Q: The target is a LytTR family DNA-binding domain-containing protein from Lactobacillus.

Target sequence: MIPVKYQDIYSLEVASRETNIYTENQQFSYHDRLSNMKANLPNYFIEASRSAIFNFNYIDHLELLDNWLIDVVLTNNYRIQISRRNIRNLKERLGI

Starting minibinder: QLRAKVEVVEEDGTVREISPDELAELLKRLAEKRGYFLIQLSVRPNAWAVMLELYELVKSIFPDSKFRLRLFRDRKTGGRVKIEISVEEARQ

Computed backbone of the complex, before any changes:
């Protein structure tokens, strides 16, 4: 069982054999792999890459940078790079 | 697909529809005035496609400058999306 409510999680990122869980202003290490946790995440979580998942409800904006890099910027200013294979799903989830 | 409606927010806060040709001319005029500038557009529908076209347009006009396109989604305005274009001139 994770130490925070899913709805308070901004993002989850791979950290070796653990997962870093980020809330608005705190970070926790959780002793489970992100790949194992994915199946239990509510559907408002979106995969950014093999190493990162974020909460759709905390998106502030998207940013397209010079070399076709796409970042999601969350409401706490945290940045997550979106891998190319995940761009189509992001578009679909955002309706753009 | 419906054609996208693109509107620009002027310095005095007024909003007007802008064509692709007019937008290119606006950007070229801004390129003649050195320094930082920011343009806000309101787009619906097909904002993703518009953003990609804007990227290529801005890159062609400002090949040596850093720029970024920011896309803000507003669920309350019927699919209207705000796109901000910001450009900084390159420094040597």

All structures and binding effects here come from computational predictions of the complex, not from measurement.

What do the binder substitutions Tyr55His, Lys66Arg and Phe72Trp do?

A: Together they are predicted to be advantageous, and become the running best. His55, in the second helix, keeps tyrosine's contacts with target Leu64, Asp66 and Trp68 and its hydrogen bond to the Asp66 backbone, and adds one to target Leu65. The smaller polar ring may suit these backbone groups, though its contribution is not isolated. Arg66 still only grazes target Asp66, and Trp72, like phenylalanine, rests against target His61.

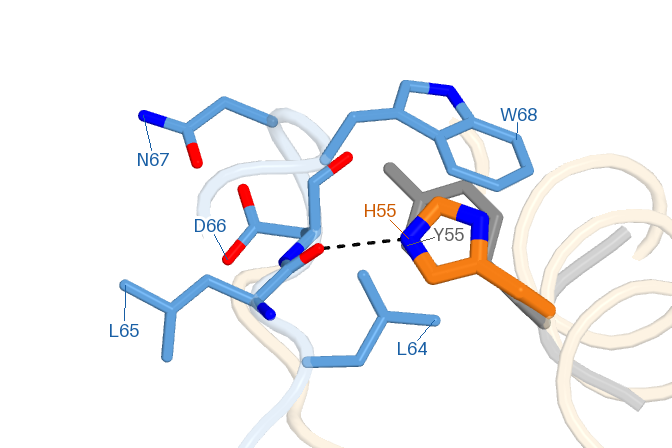
Tyr55His beside target Leu64 to Trp68, with the old side chain gray, the new one orange and target residues blue. Only one of the repeated predictions is pictured each time, with dashes for its possible hydrogen bonds; the text counts only contacts that most of the models share.

Q: What about Leu52Ile, Leu69Met, Arg70Tyr and Arg73Glu?

A: This variant is predicted to bind far worse and is dropped. Tyr70, on the fourth strand, cannot keep arginine's salt bridge to target Glu63, and loop residue Glu73 loses the hydrogen bond to target Leu94. These losses probably outweigh the closer contact of Ile52 with target Trp68 and Met69 with target Leu64.

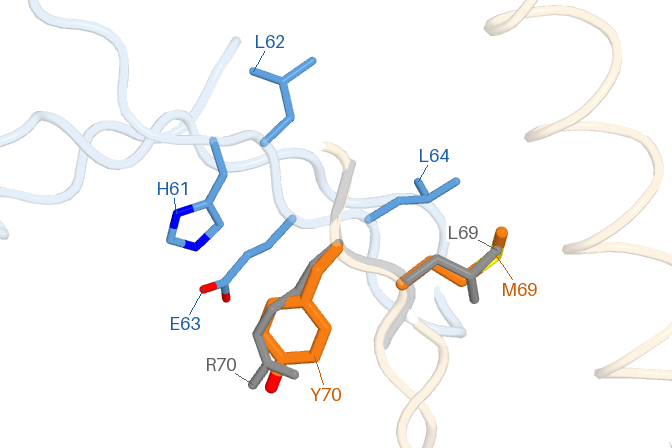
Arg70Tyr and Leu69Met with target His61 to Leu64.

Q: And Thr14Ser, Arg73Leu, Lys76Leu and Val81Arg?

A: The design is predicted to bind far better, making it the running best. Leu73 trades a hydrogen bond for hydrophobic contact with target Ile59 and Leu94. On the fifth strand, where valine hardly reached target Ile96, the longer Arg81 lies against it and hydrogen bonds to the target Gly95 backbone. Positions 14 and 76 make no lasting contact, so the other two are the likelier causes.

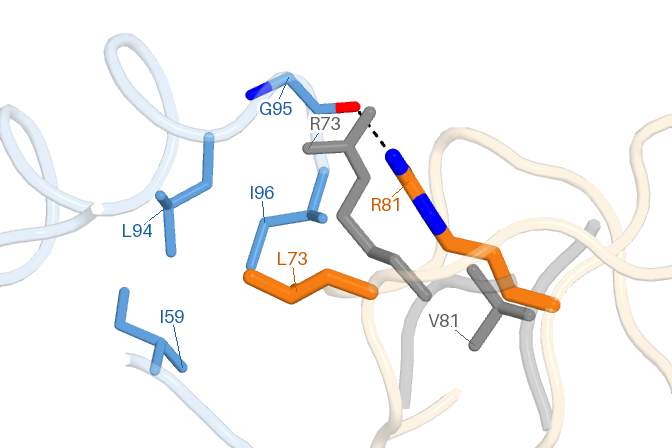
Arg73Leu and Val81Arg with target Ile59, Leu94, Gly95 and Ile96.

Q: How do Phe67Ile, Leu71Asn and Leu73Met fare?

A: They are predicted to be severely damaging, with no reliable placement of the binder, so the running best stands. Binder Phe67 and Leu71 paired their backbones with target Asp66 and Leu62. Leu71 also touched target Ile96, a greasy neighbor that probably suits polar asparagine poorly.

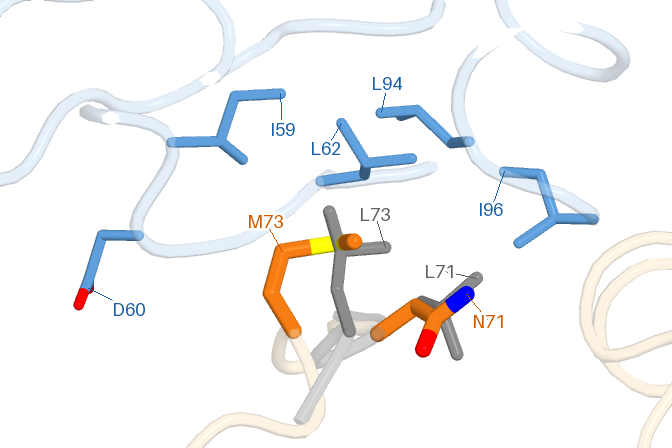
Leu73Met and Leu71Asn with target Ile59, Asp60, Leu62, Leu94 and Ile96.

Q: What happens with Phe67Leu, Arg70Leu and Leu73Ala?

A: Predicted binding is far worse, and the step is discarded. The docking is too uncertain to read, but leucine cannot form Arg70's salt bridge to target Glu63, and alanine is probably too short to cover target Ile59 and Leu94.

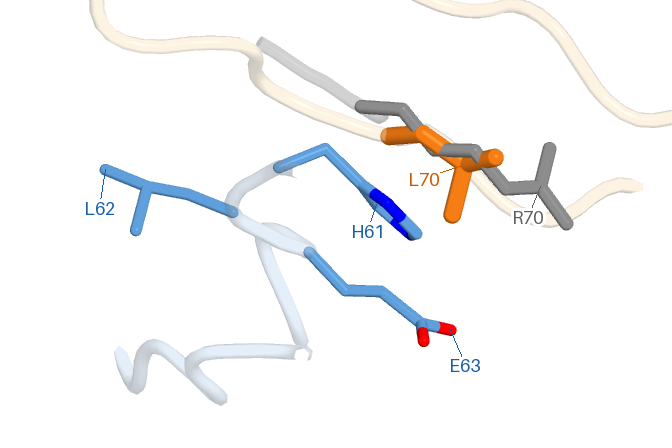
Arg70Leu with target His61, Leu62 and Glu63.

Q: What of Leu52Asn, Glu56Met, Arg66Gln and Arg70Met?

A: The set is predicted to be strongly damaging and is not kept. Met70 still touches target His61 and Glu63 but forms no salt bridge, suggesting that charge matters here beyond length. Asn52 and Met56 both contact target Trp68, while Gln66 stays peripheral.

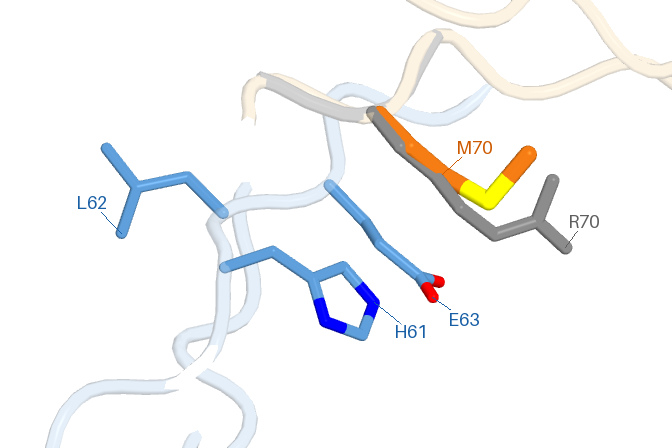
Arg70Met with target His61, Leu62 and Glu63.

Q: Next, Ala47Met, Phe67Tyr, Leu69Trp and Leu71Thr?

A: This design is predicted to bind much worse, without a dependable docked position, and is set aside. Three substitutions fall on the strand that pairs with the target. Tryptophan may crowd target Leu64, and threonine offers target Ile96 less hydrophobic surface.

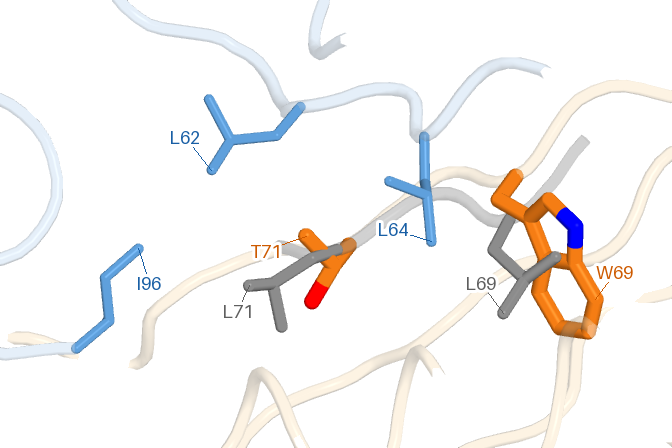
Leu71Thr and Leu69Trp with target Leu62, Leu64 and Ile96.

Q: What follows from Pro45Val, Asn46His and Arg68Asn?

A: They are predicted to be tolerated, with little net change, so the running best stays. The two loop positions give up only faint contact with target Gly95 and Ile96. Asn68 touches target Glu63 and Leu65 without the salt bridge to Glu63, but also removes a positive charge near target Arg79. Those effects may cancel.

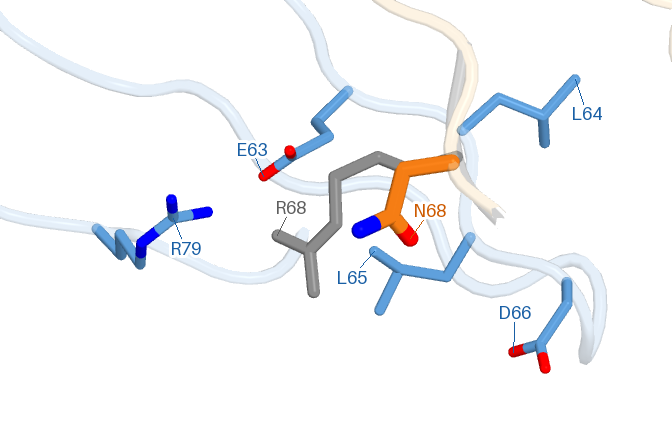
Arg68Asn with target Glu63 to Asp66 and Arg79.

Q: And Ser65Asn, Phe67Trp, Trp72Met and Leu73Phe?

A: The prediction is far worse binding, and none is retained. Phe73 gains contact with target Leu62 and Ile96 and a backbone hydrogen bond to target Asp60, while Met72 still meets target His61. However, Trp67 loses its hold on target Asp66, and binder His55 loses its hydrogen bonds. Loosening that end of the interface apparently costs more than the other end gains.

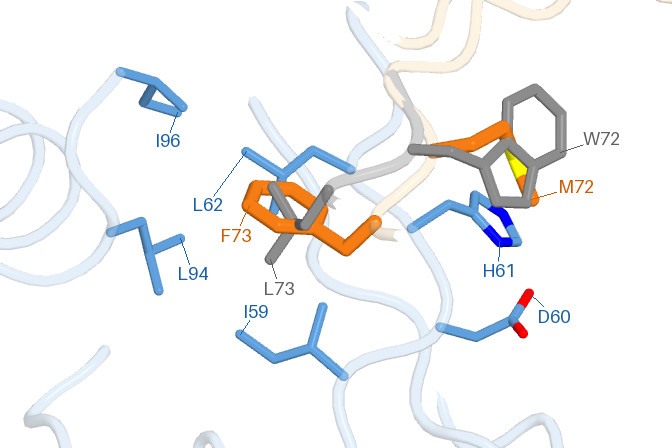
Leu73Phe and Trp72Met with target Ile59 to Leu62, Leu94 and Ile96.

Q: How about Leu52Ile, Glu56Asp, Phe67Tyr and Leu69Ile?

A: Though conservative, they are predicted to be very damaging and are dropped. Tyr67 and Ile69 keep their backbone bonds to target Asp66 and Leu64, and Ile52 and Asp56 touch target Trp68. Binder Leu71 slips off target Ile96, but the contacts do not really explain so large a decline.

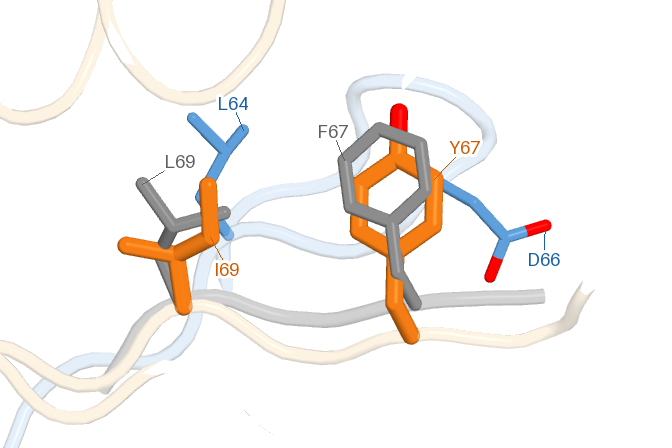
Phe67Tyr and Leu69Ile with target Leu64 and Asp66.

Q: What do His55Tyr, Ser65Gln and Trp72Asn do?

A: The variant is predicted to bind far worse and is discarded, its placement uncertain. It removes the histidine that bonded to the backbone of target Leu65 and Asp66, and the ring against target His61. The starting design docked with Tyr55, so that reversion alone seems an unlikely explanation.

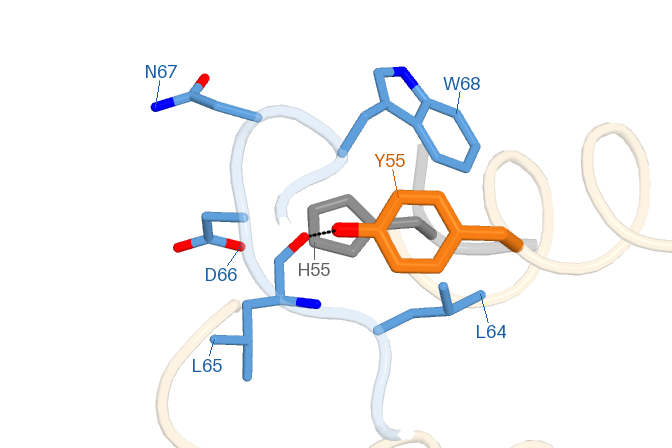
His55Tyr with target Leu64 to Trp68.

Q: What if His55Tyr comes with Leu73Ile and Arg81Val?

A: That combination is predicted to be heavily damaging, leaving the running best unchanged. Tyr55 bonds to the backbone of target Asp66 and Trp68 but no longer Leu65. Branched Ile73 exchanges target Ile59 for Ile96, and short Val81 loses the bond to target Gly95. A new salt bridge from binder Arg66 to target Asp66 apparently cannot compensate.

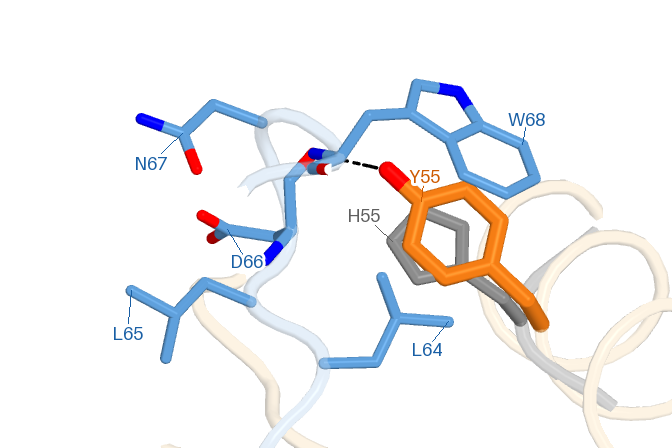
His55Tyr beside target Leu64, Leu65, Asp66, Asn67 and Trp68.

Q: What about Trp48Glu, Arg66Tyr and Arg81Tyr?

A: Modelled binding is much worse, no trustworthy arrangement emerges, and the step is rejected. Trp48, in the second helix, lay against target Ile70, Ile87, Lys91 and Ile96. Putting a charge into that largely hydrophobic patch is a plausible cause, although Arg81 is lost too.

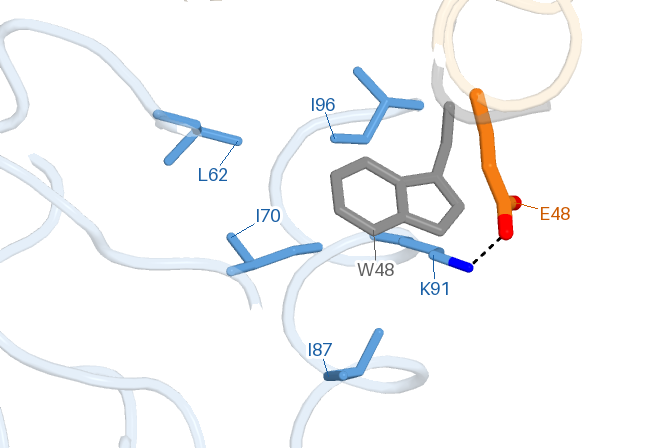
Trp48Glu with target Leu62, Ile70, Ile87, Lys91 and Ile96.

Q: And Asn46Leu, Trp48Val, Ser65Lys and Trp72Leu?

A: These are predicted to be severely damaging and are not kept; the binder has no clear placement. Valine is hydrophobic but probably too small to fill Trp48's space. Position 72 also loses its ring beside target His61, while positions 46 and 65 had little contact to lose.

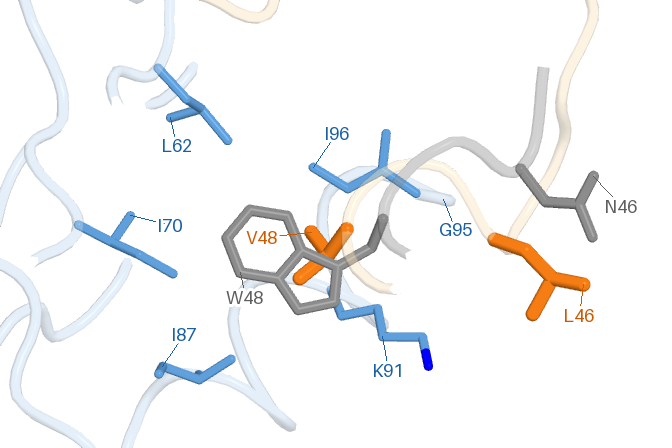
Trp48Val and Asn46Leu with target Leu62, Ile70, Ile87, Lys91, Gly95 and Ile96.

Q: How do Ala47Leu, Phe67Gln and Arg68Met fare?

A: The design is predicted to bind far worse, with unreliable docking, and is dropped. Losing Arg68 was tolerated earlier, so suspicion leans toward removing the Phe67 ring from target Asp66, or adding bulk at position 47 near target Ile96.

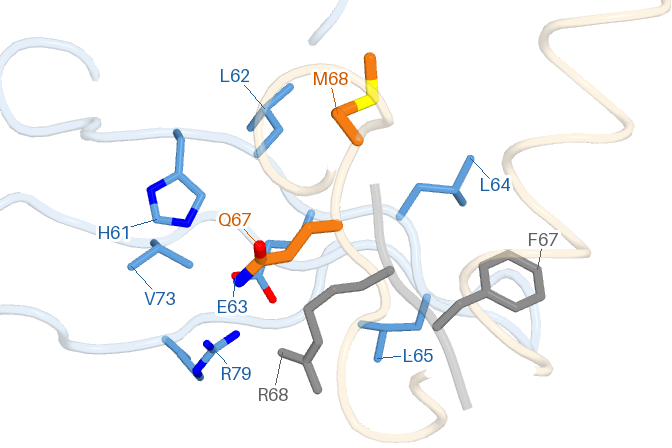
Arg68Met and Phe67Gln, laid onto the earlier design's pose, with target His61 to Leu65, Val73 and Arg79.

Q: What comes of Arg66Asn, Phe67Ile and Arg81Gln?

A: They are predicted to be strongly damaging and are discarded. Asn66 drifts from the target, Ile67 loses its hydrogen bonds to target Asp66, and Gln81 loses the bond to target Gly95 and only brushes Ile96. Both ends of the interface appear to weaken.

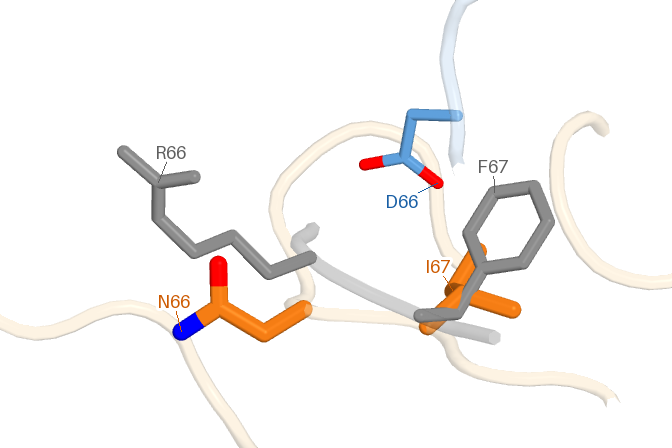
Phe67Ile and Arg66Asn with target Asp66.

Q: Which design is best overall, and what does this target want?

A: The best carries Tyr55His, Lys66Arg and Phe72Trp from the first step, plus Thr14Ser, Arg73Leu, Lys76Leu and Val81Arg from the third. It is predicted to bind far better than the start, with a confidently modelled interface.

Final sequence: QLRAKVEVVEEDGSVREISPDELAELLKRLAEKRGYFLIQLSVRPNAWAVMLELHELVKSIFPDSRFRLRLWLDRLTGGRRKIEISVEEARQ

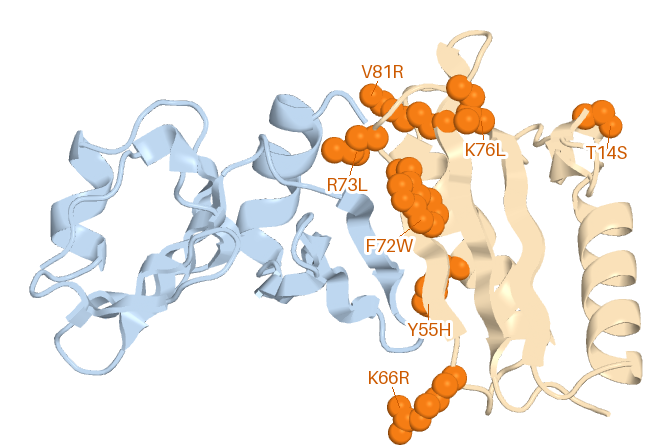
The final complex, target pale blue and binder pale orange, with side chains that differ from the start as orange spheres.

The predictions favor a binder strand whose Phe67, Leu69 and Leu71 pair backbones with target Asp66, Leu64 and Leu62. Along it, they favor a positive Arg70 for target Glu63 and an aromatic ring at 72 for target His61. From the helix, they favor bulky Trp48 against target Ile70, Ile87 and Ile96, and His55 bonding to the backbone of target Leu65 and Asp66. Hydrophobic Leu73 covers target Ile59 and Leu94, and long Arg81 reaches target Gly95. Binder positions 45, 46 and 68 appear more forgiving.

Because substitutions came in groups, individual roles remain inferences. Still, the predictions argue against shrinking or charging position 48, neutralizing 70, replacing Phe67 or Arg81, or putting a polar side chain at 71.